Nanobody variants against a bacterial YgiT-type zinc finger protein

The target, a YgiT-type zinc finger protein: MKCFECGGEVLKTLGAVKMACPDGGFIIFKDIPMNQCRQCGEQYIPGKWAEKIGFMMRNRESLTPSEIIQVPVVTPASDACA

The starting nanobody, numbered sequentially along its chain: EVKLVESGGGLVQPGGSLRLSCAASGRIGRIYAMGWYRQTPGKQRDLVAGIRSDGSINYGDSVKGRFTISRDNTKNTVYLQMNSLKPEDTAVYYCAAAFRIRGSSKLAHYWGQGTQVTVSS

Predicted starting complex, target first:
């Protein structure tokens, strides 16, 4: 299969999808089937999986995470106007 | 859910023409690319023609100069004008679309059910 973006060869793989939350956090969905272009690196997930992830995000309060990670947040300089 | 609905396939004589159309409907997000792939038995799907959101177009080498892809931005519809058809063009033609997933850097890839194009020699 050829990539929509660059015409390069596309290979099947498993990957992670990071979804932004409205509150500024994110949720990582692991082991998602993907097609990845060998030439440009663009990653495509099957539409059915995209719909499933969308549904899970809309109901994210009901999710049971397999792991929780702490992400450092660093403010390099105070900016009261920001 | 996104649906891709193809039409326009059929049987045609060599040298003839066909026009395929594909309309995207449902929860339409931001379309990144739409286009056409084709598949013959025992082979992988090959890119025939794609049109990206910026209007750039890519054709497969075997169809360049004979096939023309176009898009109606108001209807989320792509067309494939196939001229000078050859027996080698016989395949199942699939509409495909890529949509930017909101909240992610990934694209979602959707496929139509395919339409048969047969060029009988």
């Amino acid at each position: 299969m050829k990539c929509f973006e660059c015409g390069g060869e596309v290979l099947k793989t498993l990957g992670a999808v990071k979804m932004a939350c409205p509150d500024g956090g994110f949720i990582i969905f692991k082991d998602i089937p993907m097609n990845q272009c060998r030439q440009c690196g663009e990653q495509y997930i099957p539409g059915k999986w995209a719909e499933k992830i969308g549904f899970m995000m809309r109901n994210r309060e009901s999710l049971t995470p397999s792991e929780i990670i702490q992400v450092p947040v660093v403010t390099p300089a105070s900016d009261a106007c920001a | 859910e996104v649906k891709l609905v193809e039409s326009g396939g059929g049987l045609v004589q060599p040298g003839g023409s066909l026009r395929l159309s594909c309309a995207a409907s449902g929860r339409i997000g931001r379309i990144y690319a739409m286009g056409w792939y084709r598949q013959t038995p025992g082979k992988q799907r090959d890119l025939v023609a794609g049109i990206r959101s910026d209007g750039s177009i890519n054709y497969g080498d075997s169809v360049k100069g004979r096939f023309t892809i176009s898009r109606d931005n108001t209807k989320n519809t792509v067309y494939l004008q196939m001229n000078s058809l050859k027996p080698e063009d016989t395949a199942v033609y699939y509409c495909a679309a890529a949509f930017r997933i909101r909240g992610s850097s990934k694209l979602a890839h959707y496929w139509g059910q395919g339409t048969q194009v047969t060029v009988s020699s």

Every structure and outcome here is a computed prediction, and none comes from measurement.

1. What do N58Q and G103N do to the starting design? Binder Asn58 in CDR2 grazes target Gly7, while Gly103 in CDR3 forms a backbone hydrogen bond with target Ala20. The pair is predicted to be harmless, and the start remains the incumbent. Gln58 only skims the target loop from Cys3 to Gly7. Asn103 keeps the bond and rests against Ala20, a contact that apparently adds little.

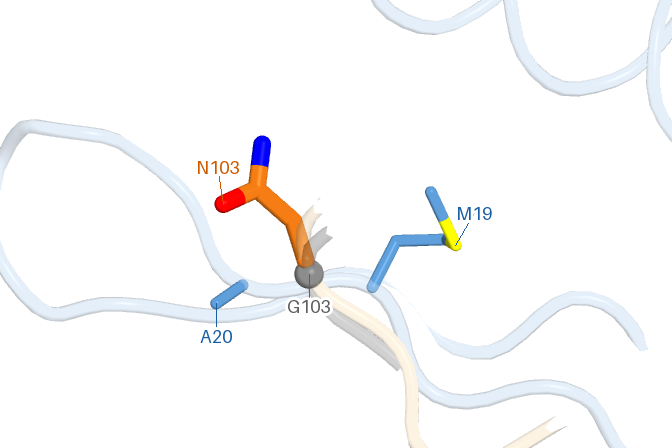
G103N near target Met19 and Ala20, with the old residue in gray, the new in orange and target residues in blue. Here and below, any dashes link polar atoms that lie close in one sampled model; the description keeps to bonds found in a majority of the models.

2. How does the charge reversal K106D fare? Lys106 in CDR3 lies against target Val17, Met34 and Gln43 and hydrogen-bonds to Gln43. The variant ranks about level and is not kept. Aspartate retains the bond and meets target Ile45, while binder Ser104 gains a bond to the target Lys18 backbone, perhaps offsetting the lost packing.

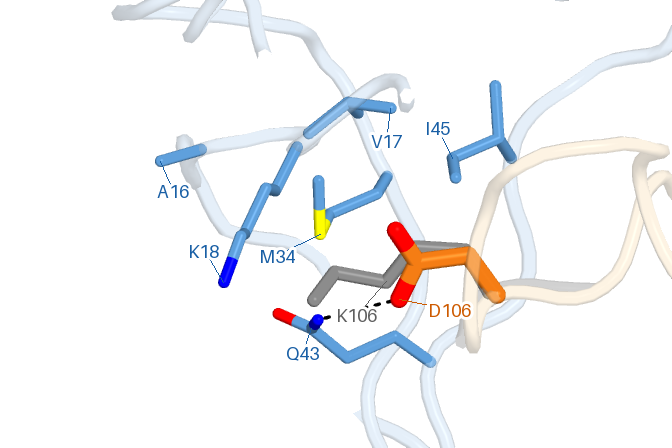
K106D among target Ala16, Val17, Lys18, Met34, Gln43 and Ile45.

3. What comes of S104T? Ser104 in CDR3 brushes the target strand from Val17 to Met19. The mutation is computed to be favorable and enters the incumbent. Threonine touches the strand just as lightly, but binder Lys106 gains a hydrogen bond to the target Ala16 backbone as Gly103 loses its bond to target Ala20. The branched side chain may favor a different loop shape.

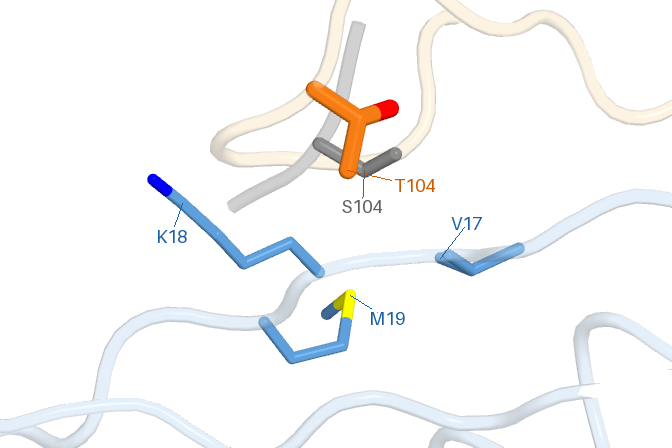
S104T beside target Val17, Lys18 and Met19.

4. What if M34Y and H109I are made together? Met34 in CDR1 hardly reaches target Phe4. His109 in CDR3 sits against target Met1, Phe4 and Tyr44, with backbone bonds to Ile45 and Gly47. The variant ranks far better and becomes the incumbent. Tyr34 stays marginal, and Ile109 keeps the bonds and the Met1 contact. In the framework, Tyr37 trades packing against target Phe4 for Met1, while Gln44 meets target Lys2 and bonds to Glu9. A closer fit around the target's N-terminus may be responsible, though neither mutation can be credited alone.

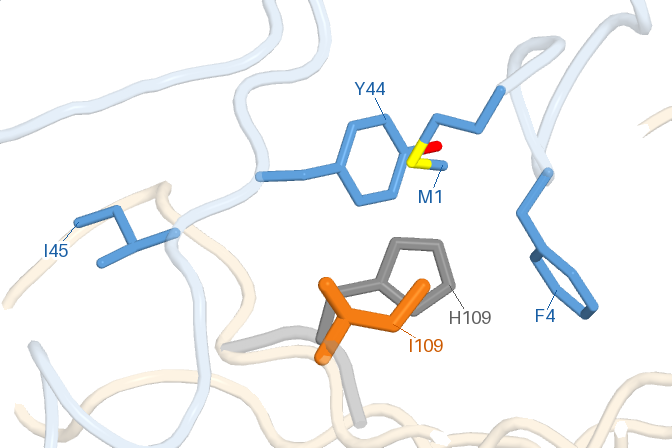
H109I with target Met1, Phe4, Tyr44 and Ile45.

5. Does I51M change anything? Ile51 in CDR2 has only glancing contact with target Phe4. The mutation is predicted to be tolerated, leaving the incumbent in place. Methionine is equally peripheral, so the target probably sees little difference between these hydrophobic residues.

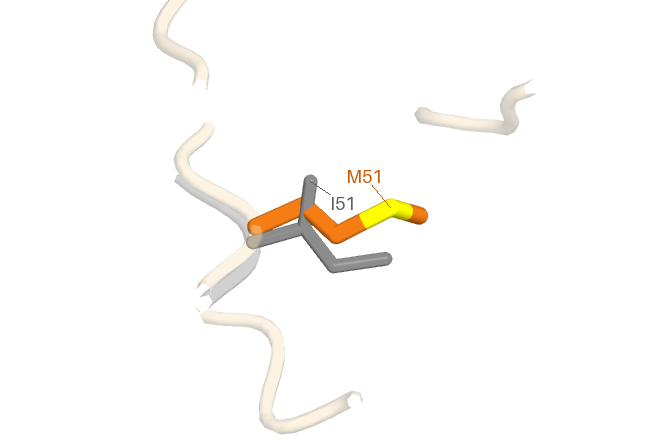
I51M, with no target residue near enough to draw.

6. How do S105K and L107M perform in CDR3? Ser105 grazes target Glu42, while Leu107 rests on target Glu42 and Tyr44 and pairs its backbone with Gln43 and Ile45. The variant ranks alongside the incumbent and is set aside. Lys105 scarcely engages Glu42 despite its opposite charge. Met107 reproduces leucine's contacts, as a flexible nonpolar chain plausibly can.

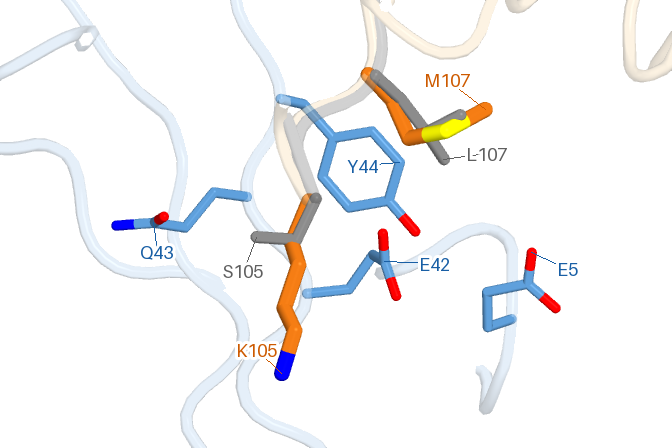
L107M and S105K near target Glu5, Glu42, Gln43 and Tyr44.

7. What does K106D do in the present incumbent? Binder Lys106 now lies along target Val17, Met34, Gln43 and Ile45, bonding to Gln43 and the Ala16 backbone. The mutation is predicted to be severely damaging and is dropped. Aspartate loses Ala16, Val17 and Met34, and the salt bridge from binder Arg100 to target Glu42 disappears. Lysine has more to lose here than in variant 2, which may explain why the same mutation fares differently.

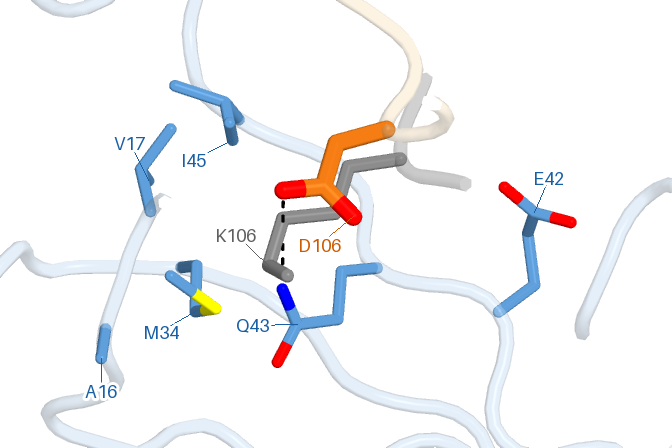
K106D among target Ala16, Val17, Met34, Glu42, Gln43 and Ile45.

8. What is the effect of S105R? Binder Ser105 sits at the fringe of target Glu42. The change is computed to be neutral and is not adopted. Like lysine before it, arginine forms no salt bridge, suggesting that this position is poorly placed to use a positive charge.

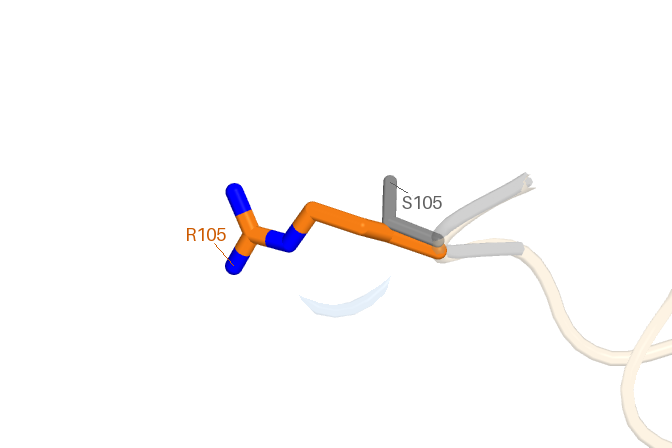
S105R, with no target residue within drawing range.

9. How does A33S compare? Ala33 in CDR1 sits against the ring of target Phe4. The mutation is expected to hurt, so alanine stays. Serine still meets Phe4, and binder Tyr37 and Ile109 join it, but binder Arg52 leaves the ring and Tyr32 loses target Glu5. A polar hydroxyl probably suits this aromatic surface less well than a plain methyl group.

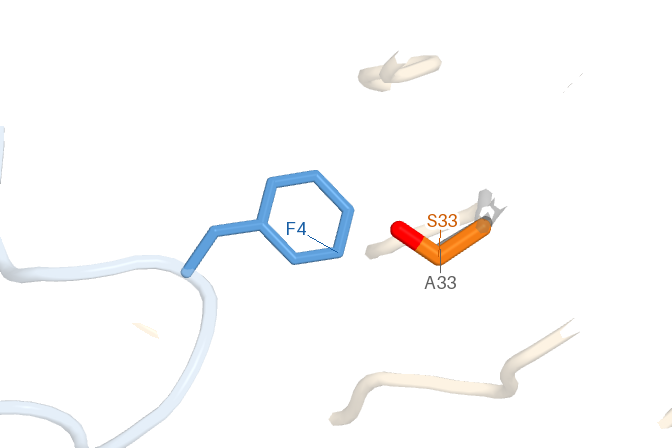
A33S beside target Phe4.

10. What happens with L107Y? Binder Leu107 spans target Glu42 and Tyr44, its backbone bonded to Gln43 and Ile45. The variant ranks worse and is discarded. Tyrosine keeps the backbone bonds and Tyr44 but no longer covers Glu42, which also loses its salt bridge to binder Arg100. Leaving Glu42 without either partner is a plausible cause.

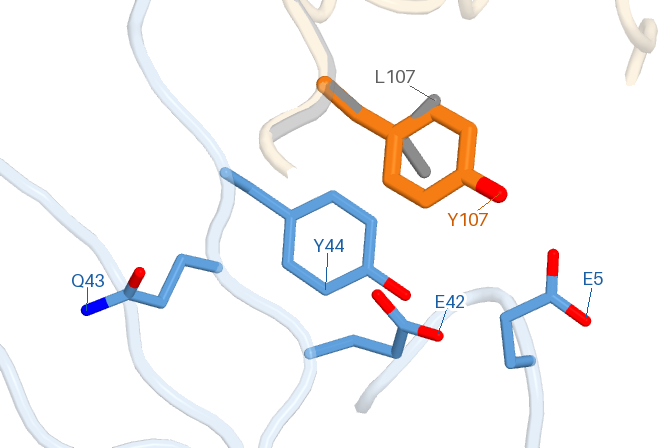
L107Y near target Glu5, Glu42, Gln43 and Tyr44.

11. Where does I51P rank? Binder Ile51 only brushes target Phe4. The mutation is computed to be unfavorable, and the incumbent stands. Proline presses on Phe4 and binder Ser53 bonds to target Glu5, but binder Leu47 and Tyr32 lose their respective contacts with those residues. Since methionine is tolerated here, proline's constrained backbone may be distorting the base of CDR2.

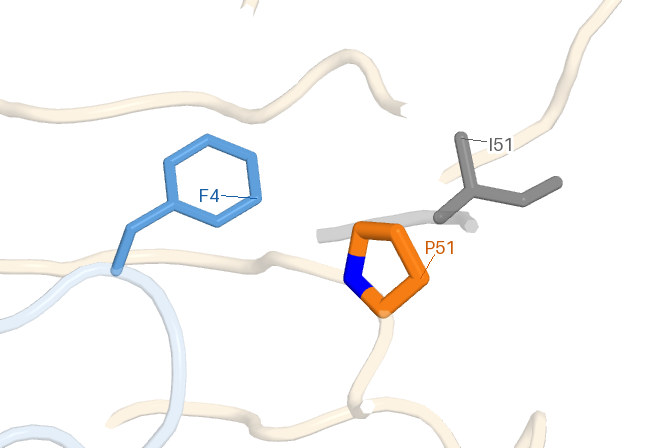
I51P beside target Phe4.

12. What does A98L do? Ala98 in CDR3 has no consistent contact with the target. The mutation is predicted to be advantageous and is carried forward. Leucine reaches target Phe4 and Tyr44, and binder Gln44 settles against target Met1. The larger hydrophobic side chain likely fills space beside the aromatic rings that alanine leaves empty.

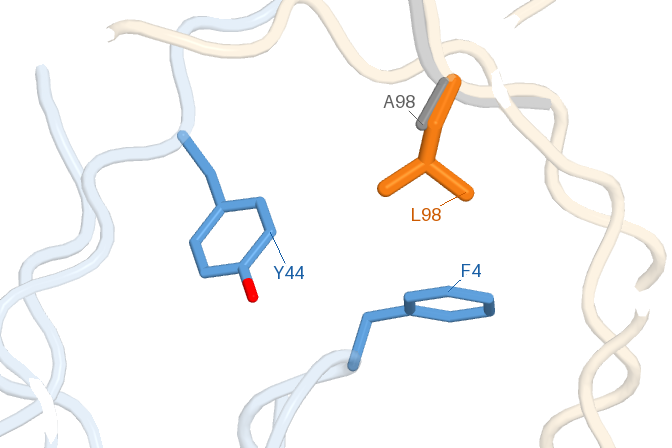
A98L with target Phe4 and Tyr44.

13. Does I109V make a difference? Binder Ile109 touches target Met1 and shares backbone bonds with Ile45 and Gly47. The variant ranks about the same, so isoleucine remains. Valine preserves the bonds and leans on target Tyr44 in place of Met1, suggesting that either branched hydrophobic residue serves.

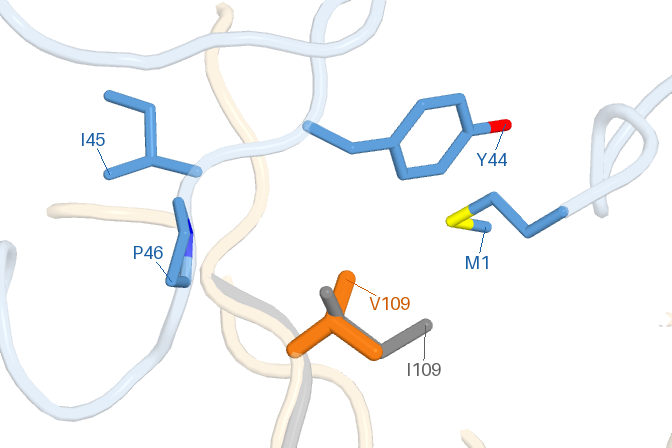
I109V with target Met1, Tyr44, Ile45 and Pro46.

14. What results from pairing I101L with K106D? Ile101 in CDR3 contacts target Ile45 and Ala50, while binder Lys106 still reaches target Ala16, Val17, Met34, Gln43 and Ile45. The pair is predicted to be harmful and is not kept. Leu101 retains only Ala50, and Asp106 only Gln43 and Ile45. These losses seem to outweigh gains such as a salt bridge from binder Arg100 to target Glu5, although each mutation's share is unknown.

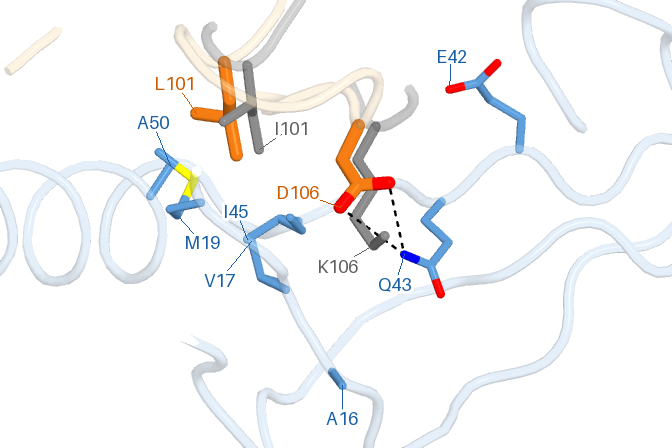
K106D and I101L among target Ala16, Val17, Met19, Glu42, Gln43, Ile45 and Ala50.

15. How do R52M and Y110H fare together? Arg52 in CDR2 lies on target Phe4 and forms a salt bridge with Glu5. Tyr110 in CDR3 covers target Gly47 and Glu51 and hydrogen-bonds to Glu51. The variant ranks far worse and is rejected. It cannot be placed reliably on the target, so its contacts are unknown. Methionine cannot form the salt bridge and histidine has less reach than tyrosine, so either or both could be responsible.

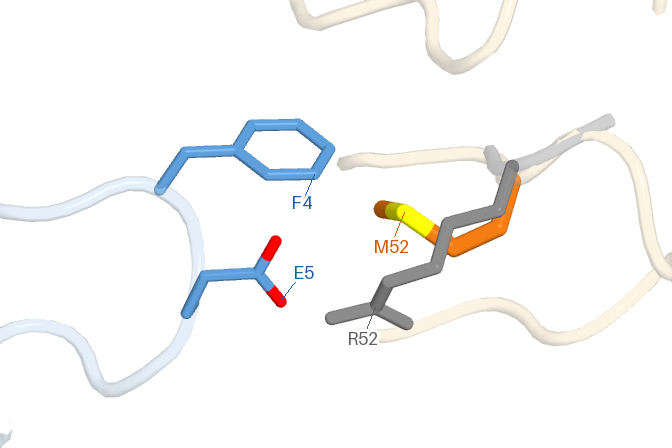
R52M overlaid on the earlier design's pose, near target Phe4 and Glu5.

16. What about L107W? Binder Leu107 still rests on target Glu42 and Tyr44, with backbone bonds to Gln43 and Ile45. The mutation is predicted to be tolerated but does not displace the incumbent. Tryptophan keeps all these contacts and adds a hydrogen bond to Glu42, while binder Arg100 loses its salt bridge there and Tyr32 loses target Glu5. Staying in touch with Glu42 may be what separates tryptophan, methionine and leucine from tyrosine.

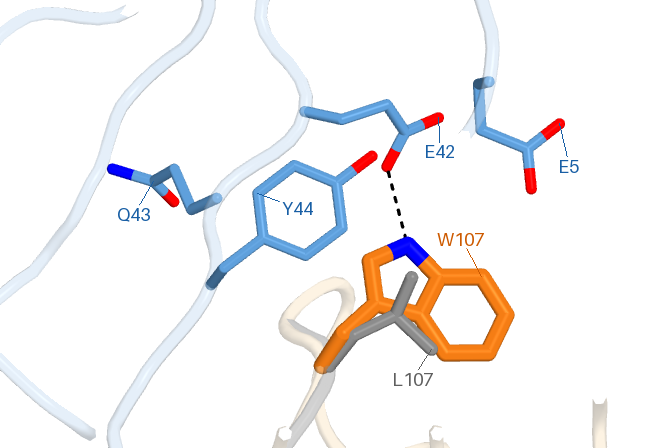
L107W near target Glu5, Glu42, Gln43 and Tyr44.

The best design overall is variant 12, which carries M34Y, A98L, S104T and H109I and ranks far better than the start: EVKLVESGGGLVQPGGSLRLSCAASGRIGRIYAYGWYRQTPGKQRDLVAGIRSDGSINYGDSVKGRFTISRDNTKNTVYLQMNSLKPEDTAVYYCAALFRIRGTSKLAIYWGQGTQVTVSS

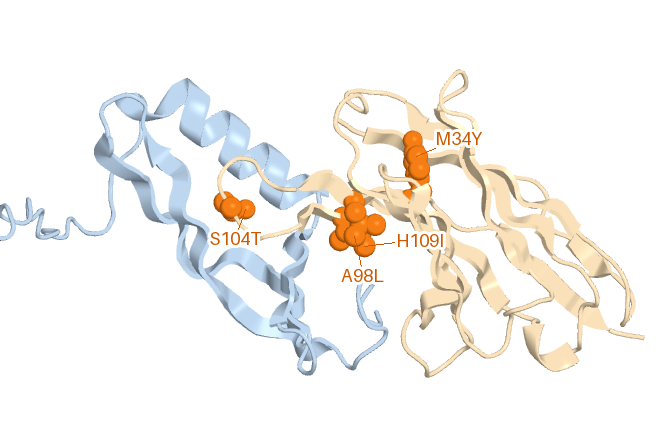
The final complex, with the target in pale blue, the binder in pale orange and side chains that differ from the start as orange spheres.

What does this target want from a binder? The predictions favor nonpolar cover for target Met1, Phe4 and Tyr44: alanine at binder position 33, leucine at 98, and isoleucine or valine at 109, both assessed only alongside Tyr34. Framework Tyr37, Gln44, Arg45, Leu47 and Trp111 complete the fit around the target's N-terminus.

In CDR3, the backbones of residues 107 and 109 bond to target Gln43, Ile45 and Gly47. The favored side chains are threonine at 104, a long lysine at 106 reaching target Ala16, Val17 and Met34, and a hydrophobic residue at 107 that covers both target Glu42 and Tyr44. Binder Arg52, Arg100 and Tyr110 supply charged or polar partners for target Glu5, Glu42 and Glu51, respectively.

The predictions argue against serine at binder position 33, proline at 51, tyrosine at 107, aspartate at 106 once lysine has its fuller set of contacts, and R52M combined with Y110H. Added positive charge at 105 brings no expected gain.